Student: The target is a bacterial YCII-related domain-containing protein, and the binder is an antibody Fv.

Target sequence: MEYYILKYKPISTYLEERGKYRNEHLKLAEIAAEDGSLVLGGAMEDPADEALLVFRAESKEAVKSFAENDPYVQNGLIEKWEVRKWNVVIGSCFDG

Starting design: VH: EVTLKESGPALVKPTQTLTLTCTFSGFSLSTDRGAYGWIRQPPGKALEWLANIRWNDRKKYNPSLKNRLTISKDTSKNQVVLTMTNMDPVDTATYYCARSHFSAPNVWGQGTMVTVSS VL: DIQMTQSPSSLSASVGDRVTITCLASEDVYNFLAWYQQKPGKAPKLLIYAAHTLKSGVPSRFSGSGSGTDYTLTISSLQPEDFATYYCQQGGLYSSTFGGGTKVEIK

This is the structural model for those sequences.
């Protein structure tokens, strides 16, 4: 298991448009959180111009699959998304 | 490498309580942040999910069997335990334990066959 | 409670054939859909999870597609070792459900 960062760059109207998809998006995220696959997820504030989702996964492909199946991505609310492996060395959620 | 091993009785009489133990090797339940569960398969039939327990002790049960099932963890022994009450011949199956990731059981034990018979 | 309808229940195919197996969920499963291969006397082996993600070590001839309620496992060129029973599985917030299985037999 490795750590990965999924970074979202939302469109400028994201906060106005997300309401139609938000319940399904949060359900997807909550399912991934249930077994520790999604460790933390959230959007920046002032402005909400990025979101970070921290995953534990076997591969980058699993995290890309999450993004590709996200209603926010599928409905064009995310301008750009990227998955990068994160070399975690320290943290209260880190097992060493 | 992560491995899982089921243990328990091969034969149970009707009405008795079944207790199955899954022992984990290759990681510690005290530090792992996974979900662990049980699946069974009657001979020649499909897989049936029974229960999961999370690292933070939250539990989920198959709704049709909920009143008969209890799942627990013993982190000091690196074990997950399933109990199933009021066993019946229709509960004859191979019982598997598994560790899930992205809501999919991805590491399975070899399974243990439990026969319910007089 | 989410029901999974898997079809066909069995099929016969030759080595080299393209094989497709479908799985229909009674409601959206948010792509938390997995595919398993099981050979007699063995535990199931995970092939695909998160609808499309190939498990490490699984041959690239296996692929998953679909979204929402409709999902498909494809074997692009069937090999002798692929004759087995295949199951789909959904994992949701409250429960998990397996399909009825598809037995793939040699023609």
């Amino acid at each position: 298991m490795e750590y990965y960062i999924l970074k979202y760059k939302p469109i400028s109207t994201y906060l106005e448009e997300r309401g139609k998809y938000r319940n399904e998006h949060l359900k997807l995220a909550e399912i991934a959180a249930e077994d520790g696959s999604l460790v933390l997820g959230g959007a920046m504030e002032d402005p909400a111009d990025e979101a970070l989702l921290v995953f534990r996964a076997e591969s980058k492909e699993a995290v890309k699959s999450f993004a590709e199946n996200d209603p926010y991505v599928q409905n064009g609310l995310i301008e750009k998304w990227e998955v990068r492996k994160w070399n975690v060395v320290i943290g209260s959620c880190f097992d060493g | 490498e992560v491995t899982l091993k089921e243990s328990g009785p091969a034969l149970v009489k009707p009405t008795q309580t079944l207790t199955l133990t899954c022992t984990f090797s290759g990681f510690s339940l005290s530090t792992d942040r996974g979900a662990y569960g049980w699946i069974r398969q009657p001979p020649g039939k499909a897989l049936e999910w029974l229960a999961n327990i999370r690292w933070n002790d939250r539990k989920k049960y198959n709704p049709s069997l909920k009143n008969r099932l209890t799942i627990s963890k013993d982190t000091s022994k690196n074990q997950v335990v399933l109990t199933m009450t009021n066993m019946d011949p229709v509960d004859t199956a191979t019982y598997y334990c598994a560790r899930s990731h992205f809501s999919a059981p991805n590491v399975w034990g070899q399974g243990t066959m439990v026969t319910v018979s007089s | 409670d989410i029901q999974m309808t898997q079809s066909p229940s069995s099929l016969s195919a030759s080595v080299g054939d393209r094989v497709t197996i479908t799985c229909l969920a009674s409601e959206d499963v948010y792509n938390f859909l997995a595919w398993y291969q099981q050979k007699p006397g063995k535990a199931p082996k995970l092939l695909i999870y998160a609808a499309h993600t190939l498990k490490s070590g699984v041959p690239s001839r296996f692929s998953g597609s679909g979204s929402g309620t409709d999902y498909t496992l494809t074997i692009s060129s069937l090999q002798p070792e692929d004759f087995a029973t295949y199951y789909c599985q959904q994992g949701g917030l409250y429960s998990s459900t397996f399909g009825g299985g598809t037995k793939v037999e040699i023609k």

Where does the antibody sit?

Tutor: Across two helices and the neighboring loops and strand, where acidic side chains surround hydrophobic patches. All structures and outcomes here come from a predictive model, and real binding could differ. Antibody residues carry a VH or VL label, and the rest belong to the target. Numbering runs sequentially along each chain. We compare each mutant with the baseline, the best design so far.

Student: What does VH Phe102Leu do?

Tutor: The model makes it far less likely to bind. In CDR-H3, the phenylalanine rests against Ser37, Phe55, Ala57 and Ala62, while its backbone hydrogen-bonds to Asp35 and Ser37. The mutant cannot be placed reliably, perhaps because leucine lacks the broad ring that fills this patch.

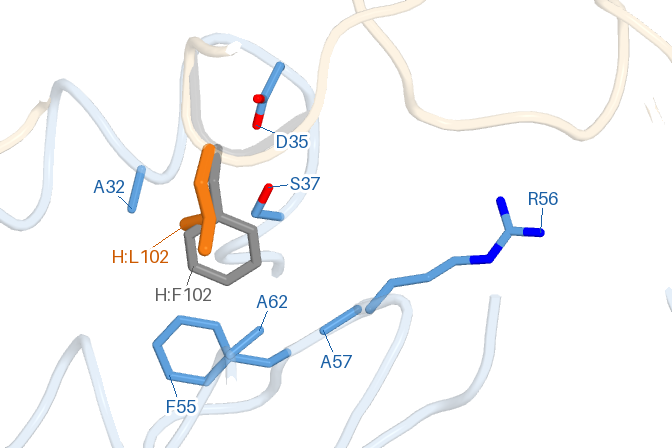
VH Phe102Leu near target Ser37, Phe55 and Ala62, with the old side chain gray, the new one orange and target residues blue. Only one of the repeated predictions is pictured each time, with dashes for its possible hydrogen bonds; the description keeps to bonds found in a majority of the models.

Student: And VH Arg33Gln?

Tutor: Predicted binding is about as likely as before, so the baseline stays. This CDR-H1 arginine only grazes the target. Glutamine gains a backbone-to-backbone hydrogen bond with Gly36, while VL Leu93 loses contact with Glu34.

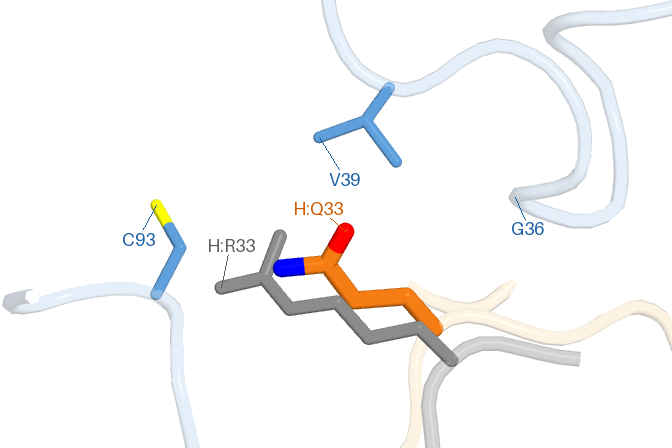
VH Arg33Gln beside target Gly36, Val39 and Cys93.

Student: What about VH Thr31Ala together with VH Phe102Leu?

Tutor: That pair is far less likely to bind, by the model. The CDR-H1 threonine only brushes Asp95, and again no dependable pose emerges. Losing the ring probably suffices to explain it.

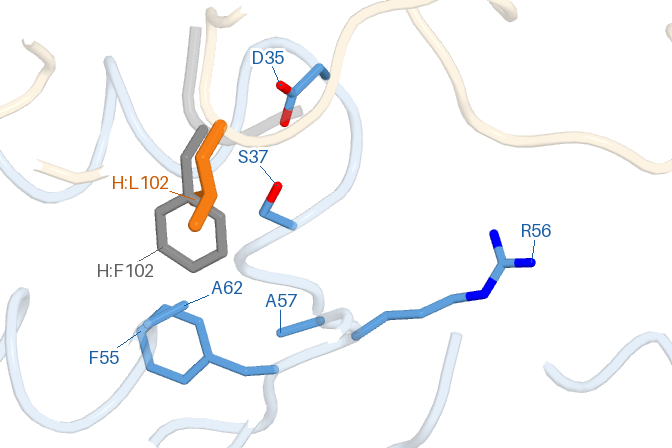
VH Phe102Leu in the double mutant, near target Phe55 and Ala62.

Student: How does VH Ser103Gln fare?

Tutor: It is more likely to bind, by the model, and becomes the baseline. Serine offers just a backbone hydrogen bond to Asp35. The longer glutamine keeps that, lies against Ile31 and Asp35, and hydrogen-bonds to Glu34 and the Ile31 backbone. Its amide seems to reach partners that serine cannot.

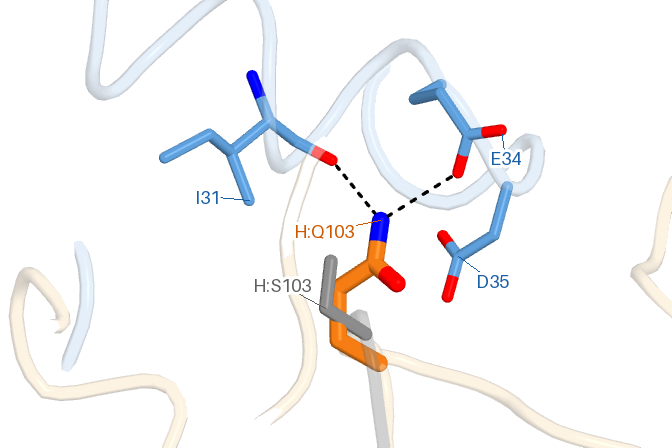
VH Ser103Gln with target Ile31, Glu34 and Asp35.

Student: And VH Gln103Tyr?

Tutor: The predicted chance of binding falls sharply. Glutamine's hydrogen-bond network gives way to an uncertain pose. A rigid, bulky ring may not fit where a flexible amide does.

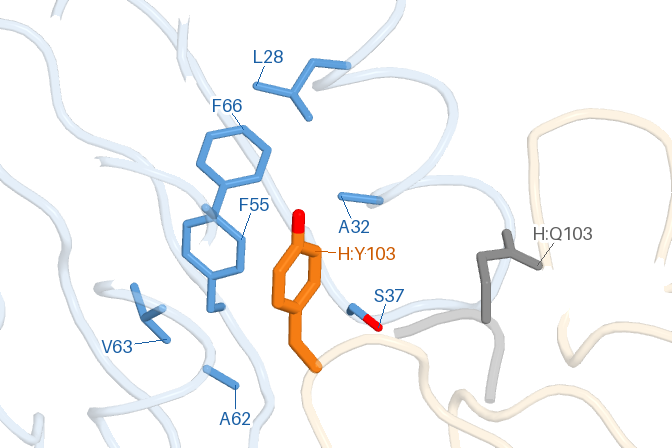
VH Gln103Tyr laid onto the earlier design's pose, near target Leu28, Ala32, Phe55 and Phe66.

Student: Suppose we combine VH Asp32Gly, VH Phe102Ile, VL His52Ala and VL Leu93His?

Tutor: The model rates that less likely to bind. Isoleucine keeps the backbone bond to Asp35 but loses the ring's packing. In CDR-L3, histidine gives up leucine's contacts with Glu30, Ile31 and Glu34. The other two positions hardly meet the target. Lost packing is a plausible cause, though no single change can be blamed.

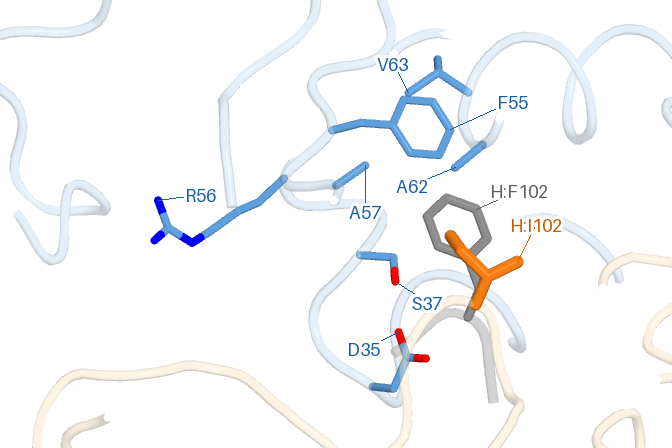
VH Phe102Ile near target Asp35, Phe55 and Ala62.

Student: What of VH Arg54Lys with VH Phe102His?

Tutor: Binding becomes far less likely in the prediction. The baseline's CDR-H2 arginine lies against Glu34 and bonds to its backbone, while the mutant has no trustworthy pose. Histidine may be too small and polar for the Phe55 patch, but the two effects cannot be separated.

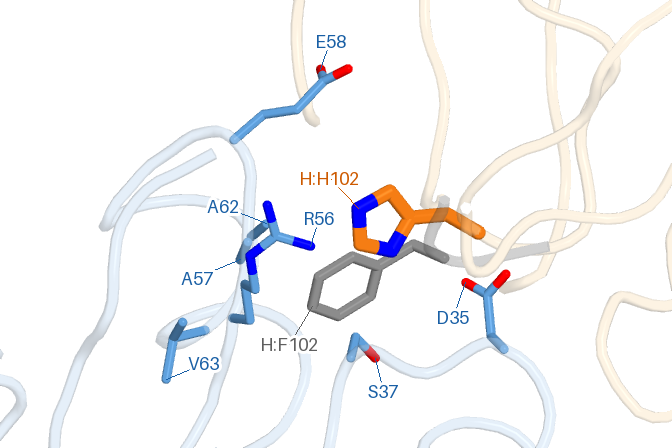
VH Phe102His near target Ser37, Ala57 and Ala62.

Student: And VH Asn106Ser with VL Thr53Val?

Tutor: This mutant is far more likely to bind, by the model, and both changes carry forward. Serine drops a faint contact with Met1. In CDR-L2, valine sits against Glu61 and Ala62 just as threonine does. Replacing a hydroxyl with a methyl may suit that surface, but the contacts neither explain so large a gain nor show which change supplies it.

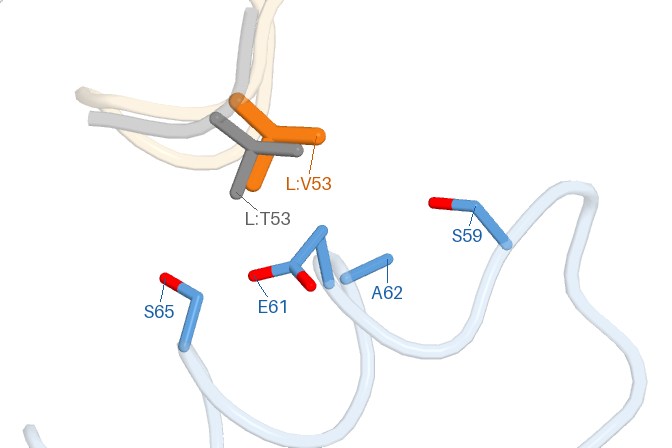
VL Thr53Val beside target Glu61 and Ala62.

Student: What happens with VL Tyr49Asn?

Tutor: Its modelled chance of binding is much lower. This framework tyrosine leans on Ala62, whereas asparagine makes no lasting contact, presumably because it is too short.

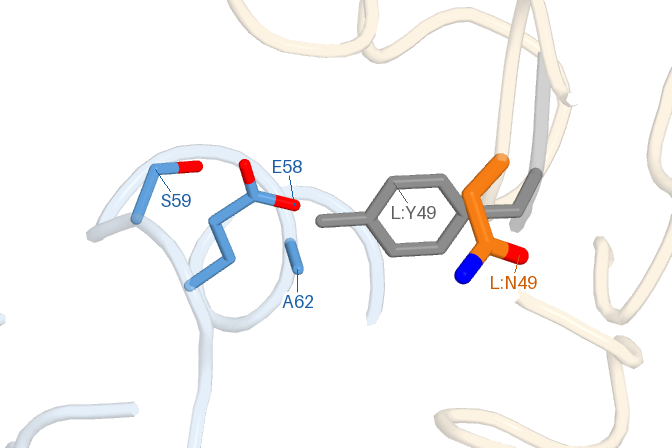
VL Tyr49Asn near target Glu58, Ser59 and Ala62.

Student: And VH Lys60Arg?

Tutor: Far less likely to bind, the model says. Both side chains form a salt bridge with Glu34, but only lysine also packs against it, and the mutant loses the bond from VH Gln103 to Glu34. In this baseline, arginine's broader tip may disturb the arrangement around that glutamate.

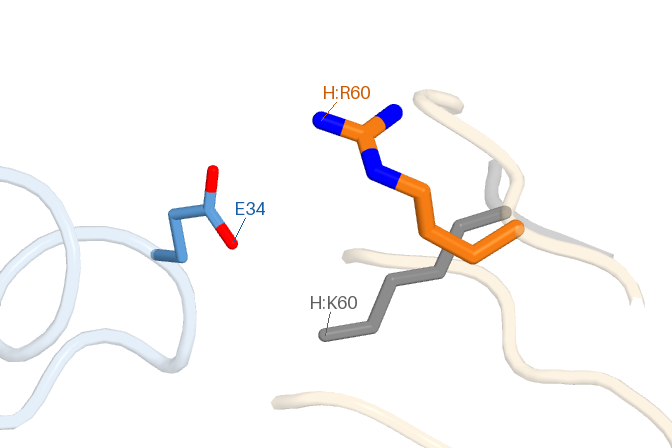
VH Lys60Arg with target Glu34.

Student: How about VH Thr31Ala with VL Tyr30Ile, VL Phe32Val and VL Gly91Asp?

Tutor: Together they make predicted binding far less likely. The two CDR-L1 rings cover the helix at Glu24, Lys27, Leu28, Ile31 and Ala32. Their smaller replacements cover only Leu28 and Ile31, and the hydrogen bond to Glu24 disappears. Alanine loosens contact with Asp95, and aspartate brings negative charge toward an acidic site. Any of these could contribute.

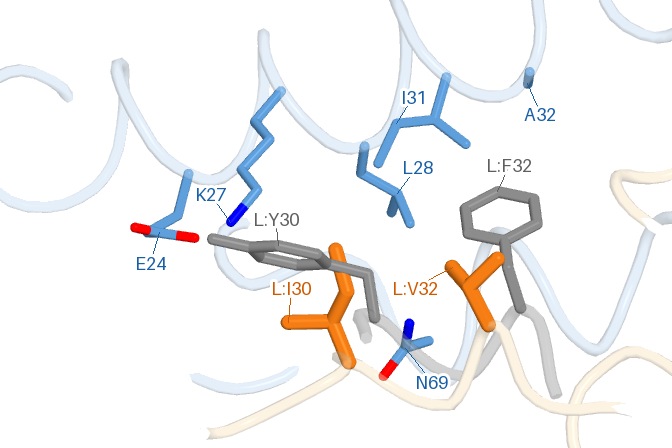
VL Tyr30Ile and VL Phe32Val along target Glu24, Lys27, Leu28 and Ile31.

Student: What does VH His101Leu do?

Tutor: It leaves the design much less likely to bind, by the model. Histidine nestles against Met1 and Ala57, while leucine touches Met1 and Glu58. A nonpolar side chain may suit that acidic neighbor poorly, though this small shift hardly explains the size of the drop.

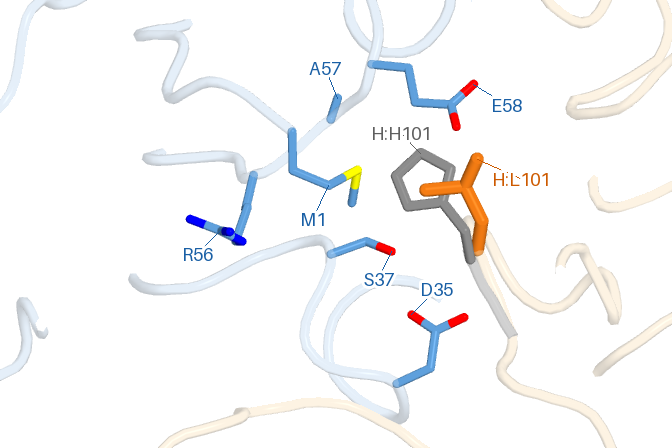
VH His101Leu among target Met1, Ala57 and Glu58.

Student: And VH Arg54Asn?

Tutor: The model finds it more likely to bind, making it the new baseline. Asparagine keeps the hydrogen bond to the Glu34 backbone but gives up the packing and salt bridge, which VH Arg58 takes over. VH His101 also gains a bond to Ser37. The shorter residue may make room for its neighbor.

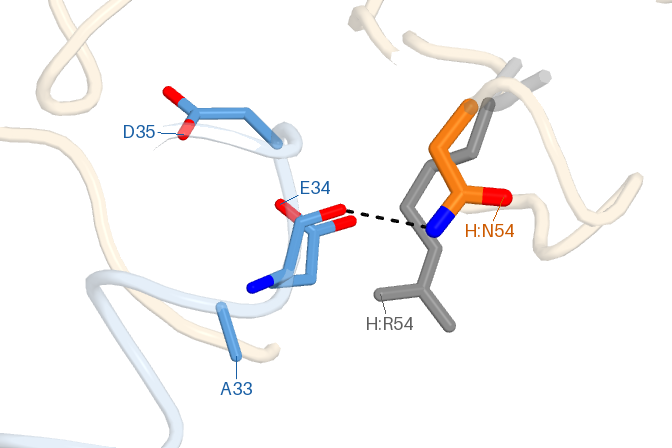
VH Arg54Asn beside target Ala33, Glu34 and Asp35.

Student: What about VH Ala35Lys, VH Tyr36Phe, VH Lys60Arg and VL Tyr30Arg together?

Tutor: Predicted binding becomes more likely, and all four join the baseline. VH Lys35 keeps alanine's contact with Asp35 and adds a salt bridge to Glu34. VL Arg30 forms one with Glu24, despite lying near the positive Lys27. Neither VH Phe36 nor VH Arg60 steadily touches the target. The new lysine may replace the old one at Glu34, which would explain why VH Lys60Arg is tolerated here, but no change is isolated.

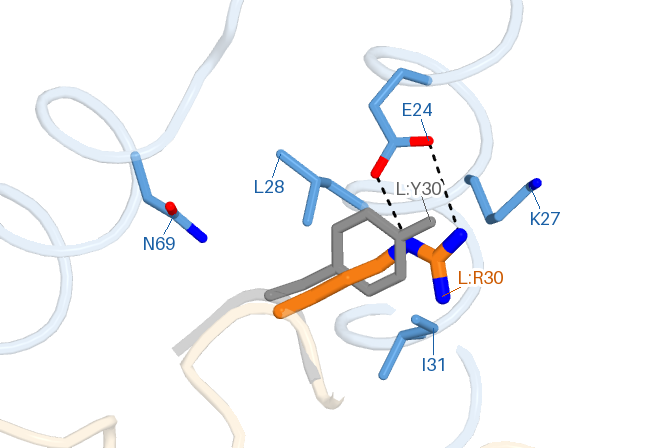
VL Tyr30Arg near target Glu24, Lys27 and Leu28.

Student: And VL Arg30Gln with VL Leu93Phe?

Tutor: By the model, this pair is less likely to bind. Glutamine loses the Glu24 salt bridge, and phenylalanine only skims Lys27 where leucine fits against Glu30, Ile31 and Glu34. Either loss could matter.

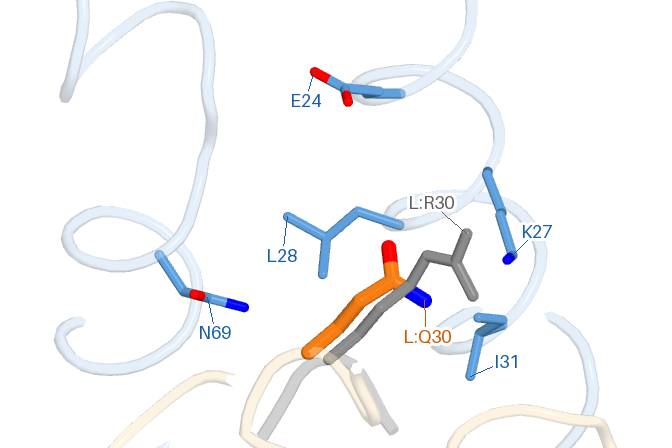
VL Arg30Gln near target Glu24, Lys27 and Asn69.

Student: How does VH Asn56Arg fare?

Tutor: The modelled likelihood of binding is essentially unchanged, and the baseline stands. Neither residue has a steady target contact, so the added charge apparently finds no partner.

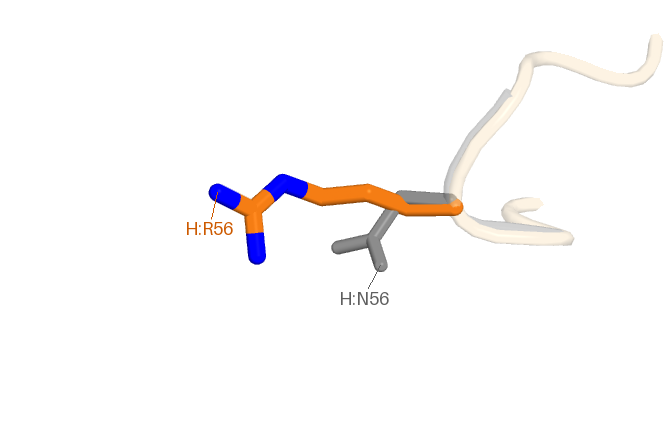
VH Asn56Arg, with no target residue close enough to draw.

Student: And VL Gly92Ser?

Tutor: It is about equally likely to bind in the prediction, and is not kept. Glycine lightly touches Ile31 and Glu34, and serine only Glu34, suggesting a peripheral position.

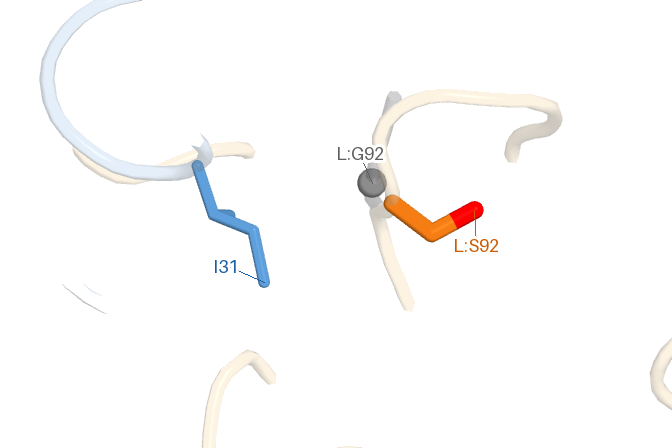
VL Gly92Ser beside target Ile31.

Student: What does VH Phe102Met do?

Tutor: It makes binding less likely, by the model. Methionine retains the Asp35 backbone bond and the Ala62 contact but loses Ser37 and Phe55. A flexible chain seems only a partial substitute for the ring.

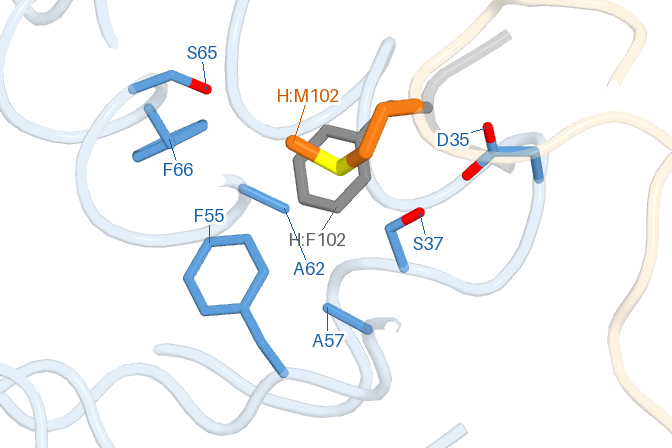
VH Phe102Met near target Ser37, Phe55 and Ala62.

Student: Which design comes out best overall?

Tutor: The one carrying Ala35Lys, Tyr36Phe, Arg54Asn, Lys60Arg, Ser103Gln and Asn106Ser in VH, with Tyr30Arg and Thr53Val in VL. The model is confident of its interface and rates it far more likely to bind than the starting design.

Its sequence: VH: EVTLKESGPALVKPTQTLTLTCTFSGFSLSTDRGKFGWIRQPPGKALEWLANINWNDRKRYNPSLKNRLTISKDTSKNQVVLTMTNMDPVDTATYYCARSHFQAPSVWGQGTMVTVSS VL: DIQMTQSPSSLSASVGDRVTITCLASEDVRNFLAWYQQKPGKAPKLLIYAAHVLKSGVPSRFSGSGSGTDYTLTISSLQPEDFATYYCQQGGLYSSTFGGGTKVEIK

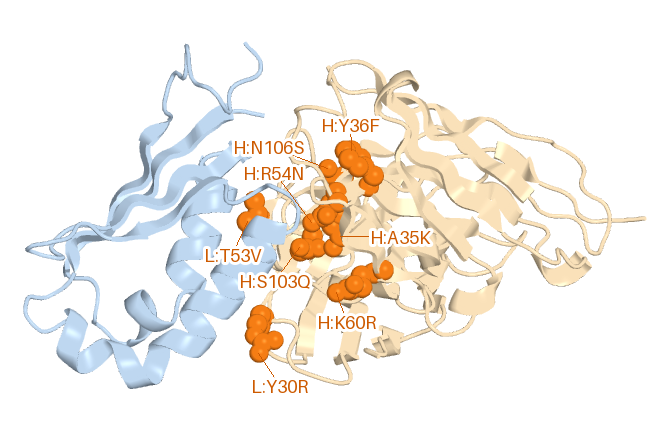
The final complex, with the target pale blue, the binder pale orange and side chains that differ from the start as orange spheres.

Student: So what does this target want from a binder?

Tutor: The predictions favor a CDR-H3 core: VH His101 beside Met1 and Ala57, the ring of VH Phe102 against Phe55 and Ala62, and the amide of VH Gln103 bonding to Ile31 and Glu34. Around Glu34, they favor a compact hydrogen-bonding residue, VH Asn54, with positive partners such as VH Lys35 and VH Arg58 nearby.

On the light chain, they favor the long aromatic VL Tyr49 against Ala62. Hydrophobic VL Phe32, VL Val53 and VL Leu93, and positive VL Arg30 facing Glu24, also look useful, although their support, like that for VH Lys35, comes from combined changes.

They argue against replacing VH Phe102, putting leucine at VH 101 or tyrosine at VH 103, and shrinking the contacting VL rings to small side chains. Positive charge appears useful only where it fits against an acidic partner, and even a lysine-to-arginine swap depends on its neighbors.